# Substitutions in a minibinder against a YlbF family regulator

The target was a YlbF family regulator from *Sporosarcina thermotolerans*.

Target sequence: MMMTDEWMSIIEKAETLSDMILSSEIINEYRRANHAVYSDKLLAKAIYDFTNMKERYEEVQRFGRYHPDYKTVMKDIRIQKRNLDMNEQIAALRIAENDVQNLLNEVSAIIAKSVSDSVKAPAGDGFFTDSSCGGGCGSGGSCSCSA

Starting minibinder sequence: MPREEEEILEALLELQRELRRFPWPAATIGIRIFFRIAASVGGNNSSGLGSLVYRALSSLIDLPPAARRRRRR

Backbone model:
């Protein structure tokens, strides 16, 4: 391996970055919010039940009108989702998850740009200040035009 | 920007500068970082931190094939 020194330097920087992320408030808030939700057995069960109901919903959605339970499943998943959405601990966990997702996406994008910048011409990329929510569901991790 | 986020960005930019010199391992390095984060925080369920990590990895998986290879044809 004639690039051993460069490889070791890159690994060391990657490990340092990983350590900094793991000790960050973004990750610590995720741990706290996750613990708050899943240490509550009723909340943990509600999330588990909702996840199972989502699988049933997708199955019913594919085979639709042949299911006599179609309307019941559609109603039940809506009720279960609303109950979860009203819970403040689940809301805090969702915010923490979004913050973690944004951090990881930025890390991934910056690492990927190390390769793209090396091999291609620059692109005009300031469109994040523009509203591009019409077709771009990747920004903000949401398809809504909330900003 | 919070101080720790500035320090994370600085470390990330330092890593990026090294990868611009040697871009070949960028995907491997990204995967290593994310799996370490996922392993350390733990996967509480199938929809926990693992799915966040998976979504972040999609940018790295799309790296050009030339960047993954070091030899000419």
């Amino acid at each position: 391996m004639m690039m051993t020194d460069e490889w070791m330097s890159i690994i060391e920087k990657a490990e340092t970055l990983s350590d900094m992320i793991l000790s960050s408030e973004i990750i610590n808030e995720y741990r706290r919010a996750n613990h708050a939700v899943y240490s509550d057995k009723l909340l943990a069960k509600a999330i588990y039940d909702f996840t199972n109901m989502k699988e049933r919903y997708e199955e019913v959605q594919r085979f639709g009108r042949y299911h006599p339970d179609y309307k019941t499943v559609m109603k039940d998943i809506r009720i279960q989702k609303r109950n979860l959405d009203m819970n403040e601990q689940i809301a805090a966990l969702r915010i923490a998850e979004n913050d973690v997702q944004n951090l990881l996406n930025e890390v991934s994008a910056i690492i990927a740009k190390s390769v793209s910048d090396s091999v291609k011409a620059p692109a005009g990329d300031g469109f994040f200040t523009d509203s591009s929510c019409g077709g771009g569901c990747g920004s903000g991790g949401s398809c809504s035009c909330s900003a | 920007m919070p101080r720790e986020e500035e320090e994370i960005l600085e470390a990330l930019l330092e890593l990026q500068r090294e990868l611009r010199r040697f871009p070949w391992p960028a995907a491997t390095i990204g995967i290593r970082i994310f799996f370490r984060i996922a392993a350390s925080v733990g996967g509480n369920n199938s929809s926990g931190l693992g799915s966040l990590v998976y979504r972040a990895l999609s940018s790295l998986i799309d790296l050009p094939p030339a960047a993954r290879r070091r030899r000419r044809r």

All structures described here, and every gain, loss or lack of change in binding, were computed rather than measured.

## Contacts along the binder's helices

Design 1 introduced R36Y/A56L into the starting binder, which served as the reference, the best design so far. R36, in binder helix 2, formed salt bridges with target E15 and D19, while A56, in helix 3, lay against target L104. Predicted binding was greatly reduced, and no reliable pose emerged. Lost charge pairing or crowding at the small alanine site could have been responsible.

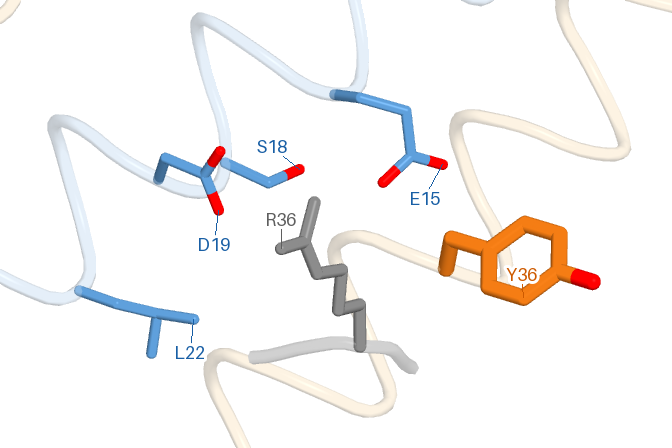
R36Y superimposed on the reference pose near target E15, S18, D19 and L22, with the old side chain gray, the new one orange and target residues blue. Throughout, dashed lines are the polar contacts of just the one model drawn; the text goes by what most predictions agree on, which may be fewer bonds.

Design 2 carried L12F/L52P. In helix 1, L12 contacted target L17, V107 and I110; in helix 3, L52 met target E97, V100 and Q101. The pair sharply reduced predicted binding. F12 additionally reached target L103 and E106, but P52 had no stable contact and the pose shifted. Proline may have distorted helix 3, or the larger ring displaced helix 1.

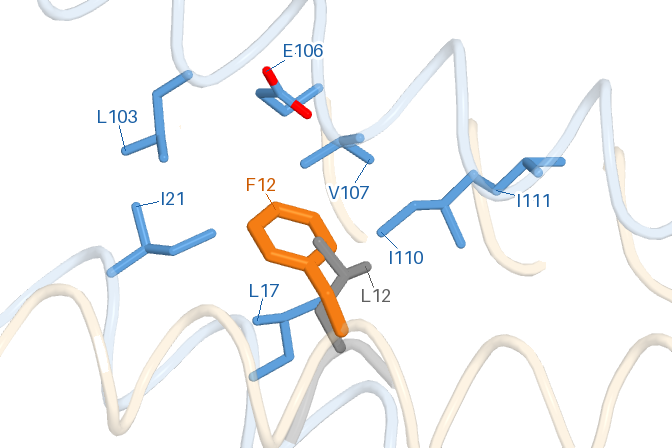
L12F among target L17, L103, E106, V107 and I110.

In design 3, Q16M/P25G replaced a helix 1 glutamine hydrogen-bonded to the backbone of target I110 and a loop proline resting on target W7. Predicted binding was essentially unchanged. M16 lay against target I111 and S114, and G25 only grazed W7. New packing along helix 1 may have offset these losses and that of binder R20's salt bridge.

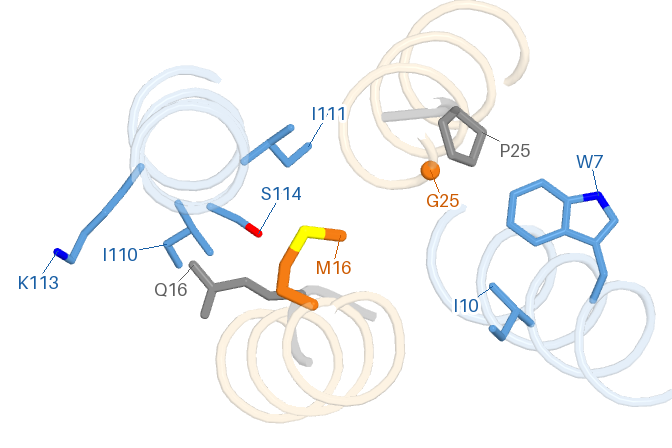
Q16M/P25G with target W7, I110, I111 and S114.

Design 4, Q16M/L49E, repeated the glutamine substitution and changed helix 3 residue L49, which contacted target Y30 through packing and a backbone hydrogen bond. Predicted binding was reduced. E49 left Y30, and the shifted pose brought binder E5 near the like-charged target E106. Since Q16M had been tolerated in design 3, charging a hydrophobic contact was the likelier cause.

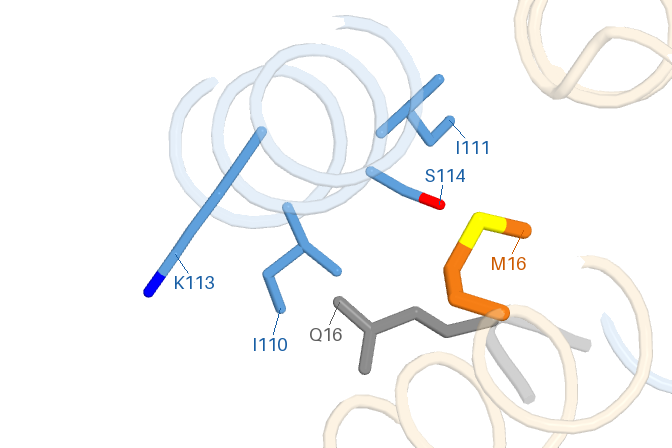
Q16M beside target I110, I111 and S114.

L12N/L60H, design 5, altered the leucine facing target L17, V107 and I110 and a helix 3 leucine facing target S108, I111 and A112. There was a large reduction in predicted binding, with no dependable pose. Both substitutions put polar groups against largely nonpolar surfaces, where shedding water would probably go uncompensated.

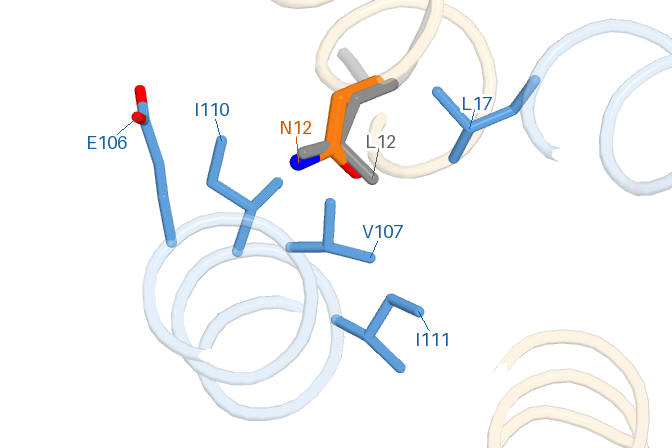
L12N near target L17, V107 and I110.

Design 6 made E18V/L19V in helix 1, where E18 touched target K13 and L19 touched target I10. Predicted binding was severely reduced, and the binder could not be placed with confidence. Valine is shorter than either residue and less favorable in helices, so adjacent valines may have compromised both reach and shape.

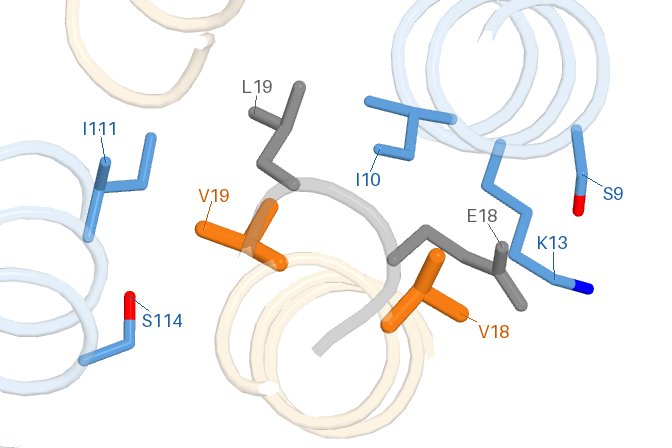
E18V/L19V near target S9, I10 and K13.

## The loops and the second helix

Design 7 combined two loop substitutions, N44L/L63M. N44 had no persistent partner, whereas L63 lay against target A112. Predicted binding remained about the same. L44 likewise found no partner and M63 retained A112, suggesting that another flexible nonpolar side chain sufficed there.

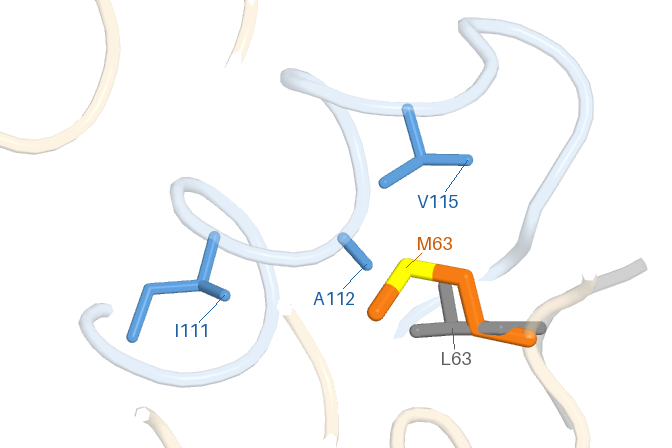
L63M beside target I111, A112 and V115.

In design 8, I29W/N44A changed the same loop asparagine and a helix 2 isoleucine nestled against target W7, I10 and A14. Predicted binding was greatly reduced, leaving no credible pose. Position 44 had accepted leucine, so the more plausible explanation was an indole too large for the isoleucine's space.

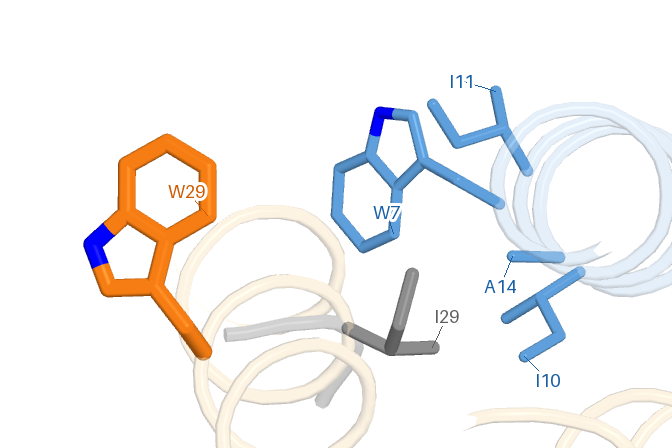
I29W overlaid on the reference pose with target W7, I10, I11 and A14.

Design 9 placed A26E/F34Y in helix 2. A26 only skimmed target I111, S114 and V115, while F34 packed against target L104, V107 and S108. These substitutions reduced predicted binding. Y34 formed hydrogen bonds to target L104 and S108, and E26 pressed against I111 and V115. The new bonds may not have repaid the cost of bringing a hydroxyl and a carboxylate into nonpolar surroundings.

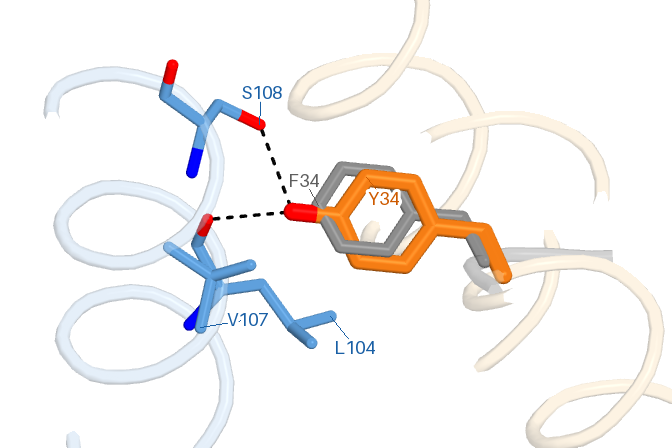
F34Y with target L104, V107 and S108.

V41L/N45I, design 10, changed a helix 2 valine contacting target Y30 and R31 and a loop asparagine marginally touching target Y38. Predicted binding was largely unaffected. L41 extended to target I27, I45 made no lasting contact, and binder L49 lost its hydrogen bond to Y30. Position 41 apparently had room for a larger aliphatic group.

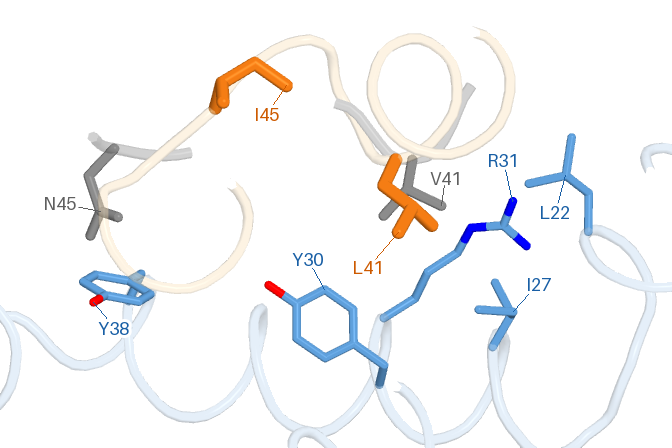
V41L/N45I near target I27, Y30, R31 and Y38.

## The first helix and the contacts around it

Design 11 introduced L9R/R20I into helix 1. L9 scarcely reached target I110; R20 contacted target S114 and formed a salt bridge with target D117. No appreciable change in predicted binding followed. R9 paired with target E106, while I20 stayed against S114 and D117 without the charge, so one salt bridge may have compensated for the other.

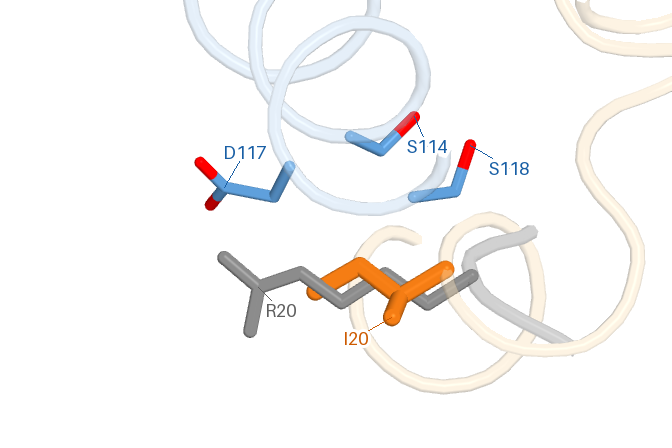
R20I beside target S114, D117 and S118.

Design 12, F22W/V41I, enlarged a loop residue touching target E6 and the valine facing target Y30 and R31. Predicted binding was again about the same. W22 hydrogen-bonded to target E6 and reached target M3, while I41 exchanged R31 for target I27. These peripheral sites seemed to accept extra bulk without clear benefit.

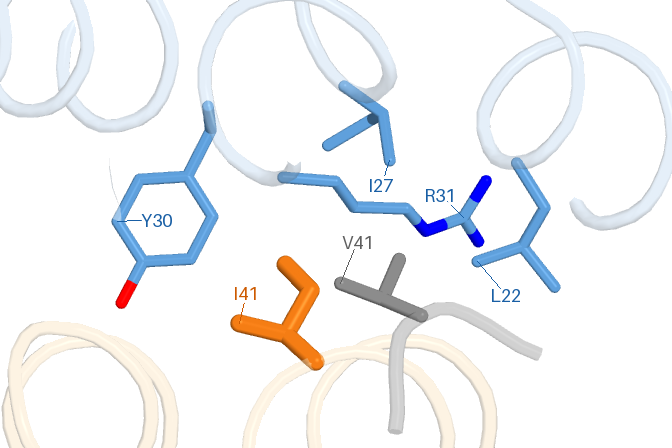
V41I among target L22, I27, Y30 and R31.

In design 13, E14A/S40E replaced a helix 1 glutamate salt-bridged to target K13 and a helix 2 serine lying against target L22. Predicted binding was improved, and this design became the reference. A14 still touched K13, without the salt bridge, and E40 still touched L22. The contacts did not explain the gain. Both new residues favor helices more than those they replaced, which may have helped, but neither was tested alone.

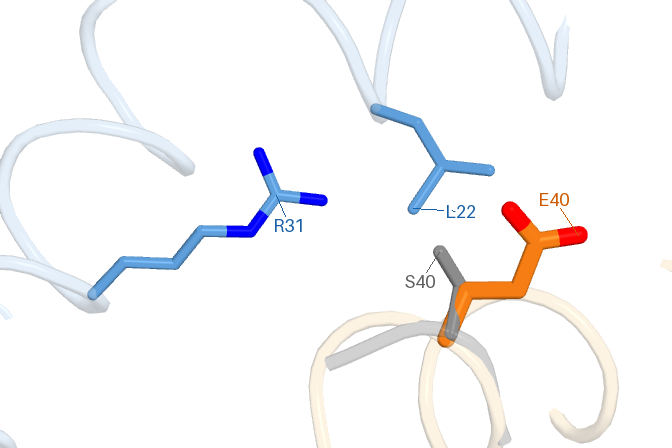
S40E near target L22 and R31.

Design 14 applied A14I/L15N to helix 1 of the new reference. Binder A14 touched target K13, and L15 lay against target K13 and A14. Predicted binding was drastically reduced, and the pose became indeterminate. Asparagine probably suited the leucine's nonpolar contacts poorly, and both substitutions could have weakened the helix.

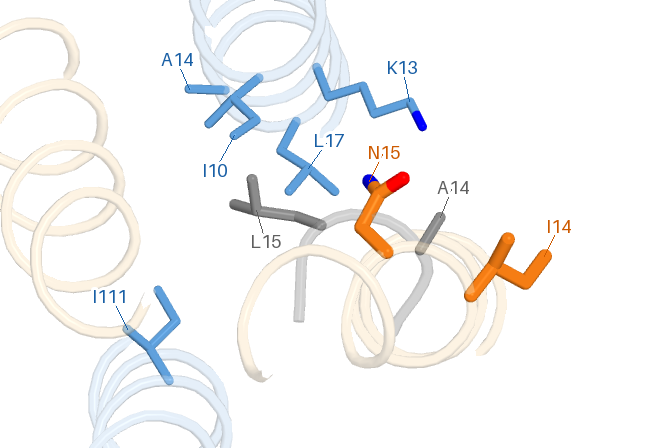
A14I/L15N with target I10, K13, A14 and L17.

E18N/R36Y, design 15, changed the glutamate beside target K13 and the arginine paired with target E15 and D19. The result was reduced predicted binding. N18 hydrogen-bonded to target S9, while Y36 hydrogen-bonded to D19 and contacted target S18 and L22. As in design 1, neutral tyrosine probably could not replace a positive charge at this acidic patch.

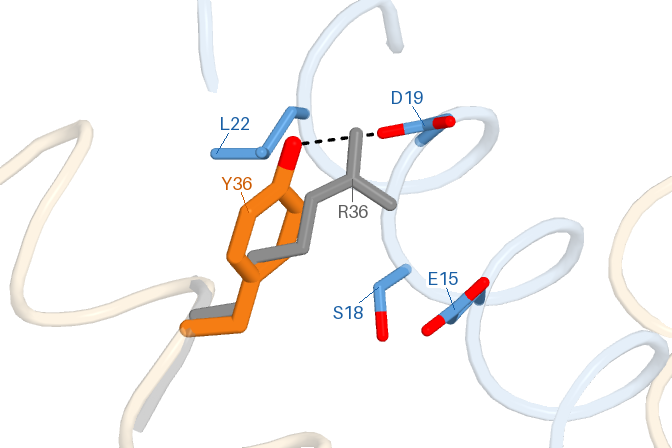
R36Y beside target E15, S18, D19 and L22.

## The third helix and the polar contacts

Design 16 carried M1S/L52I. The terminal M1 had no stable target contact, whereas L52 lay against target E97, V100 and Q101. The substitutions improved predicted binding, and the design became the reference, retaining E14A/S40E. S1 made no lasting contact and I52 kept the leucine's partners. Elsewhere, binder N45 settled against target Y38, while binder I8 left target M20 and I21. Isoleucine may have fitted better, although the contacts gave no clear explanation.

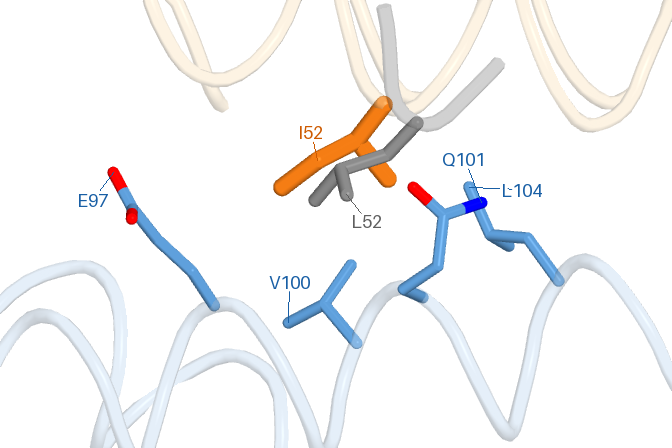
L52I with target E97, V100, Q101 and L104.

In design 17, L19I/I52L changed the helix 1 leucine touching target I10 and reversed the substitution beside target E97, V100 and Q101. Predicted binding was reduced. L52 kept the same partners, but I19 left I10 for target I111 and S114. The loss could reflect a preference for isoleucine at 52 or, consistent with design 6, poor tolerance of β-branching at 19.

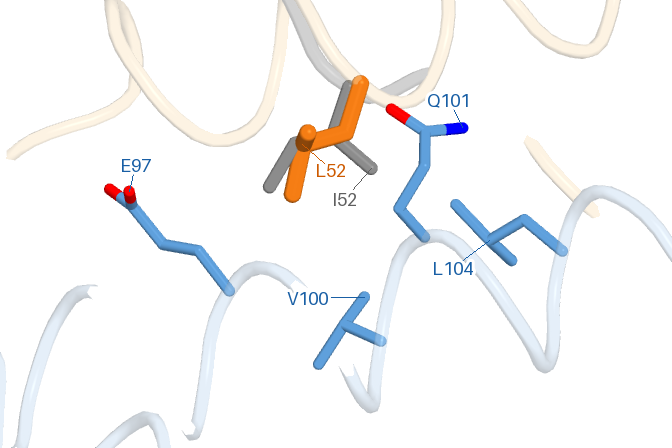
I52L with target E97, V100, Q101 and L104.

Design 18 made T28V/R36N in helix 2. T28 only brushed target W7, while R36 bridged target E15 and D19 and contacted target S18 and L22. A reduction in predicted binding followed. V28 remained marginal, and N36 lost the salt bridges and hardly reached S18 or L22. The short, neutral replacement for arginine was the likelier cause.

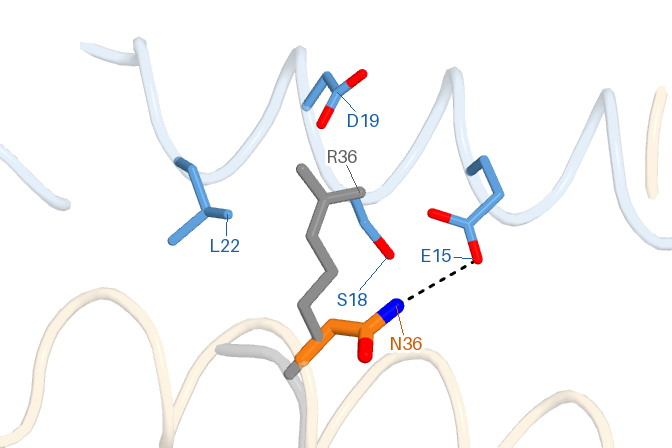
R36N near target E15, S18, D19 and L22.

Design 19, E18S/N45D, altered the helix 1 residue against target K13 and the loop residue against target Y38. Predicted binding was effectively unchanged. S18 of the binder hydrogen-bonded to K13, and D45 retained Y38. Position 18 therefore did not appear to need a negative charge, which suggested that losing it was not the main cause in designs 6 and 15.

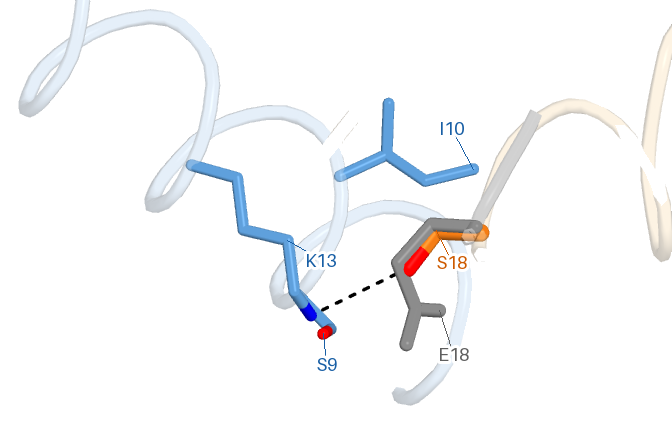
E18S beside target S9, I10 and K13.

## The interface as a whole

Design 16 was the best overall. It carried M1S/E14A/S40E/L52I, had a confidently modelled interface, and showed greatly improved predicted binding relative to the starting binder.

Final minibinder sequence: SPREEEEILEALLALQRELRRFPWPAATIGIRIFFRIAAEVGGNNSSGLGSIVYRALSSLIDLPPAARRRRRR

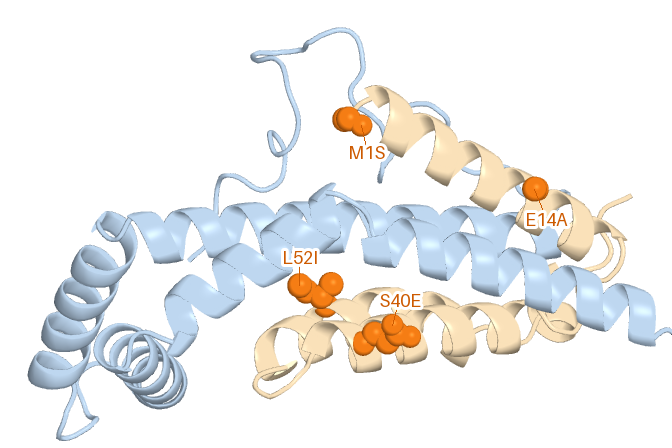
The final complex, with the target pale blue, the binder pale orange and side chains differing from the start as orange spheres.

Because substitutions were made in pairs, preferences at individual positions remained inferences. The predictions favored a hydrophobic framework of binder L12, L15 and L19 in helix 1, I29 and F34 in helix 2, and L49, I52 and L60 in helix 3. These residues covered target I10, A14, L17 and Y30 and the surface from V100 to A112. The clearest polar preference was for binder R36, long and positively charged, opposite target E15 and D19; every design replacing it had reduced predicted binding.

The best design also had helix-favoring alanine and glutamate at binder positions 14 and 40, and kept a small residue at 56. Positions 9, 16, 20, 22, 25, 41, 44, 45 and 63 each tolerated substitution in at least one pairing, and 18 accepted serine. The predictions favored avoiding polar or charged groups at the hydrophobic contacts, larger rings at 12 and 29, β-branching at 19 and proline in helix 3. Added hydrogen bonds or salt bridges did not in themselves signal improved predicted binding.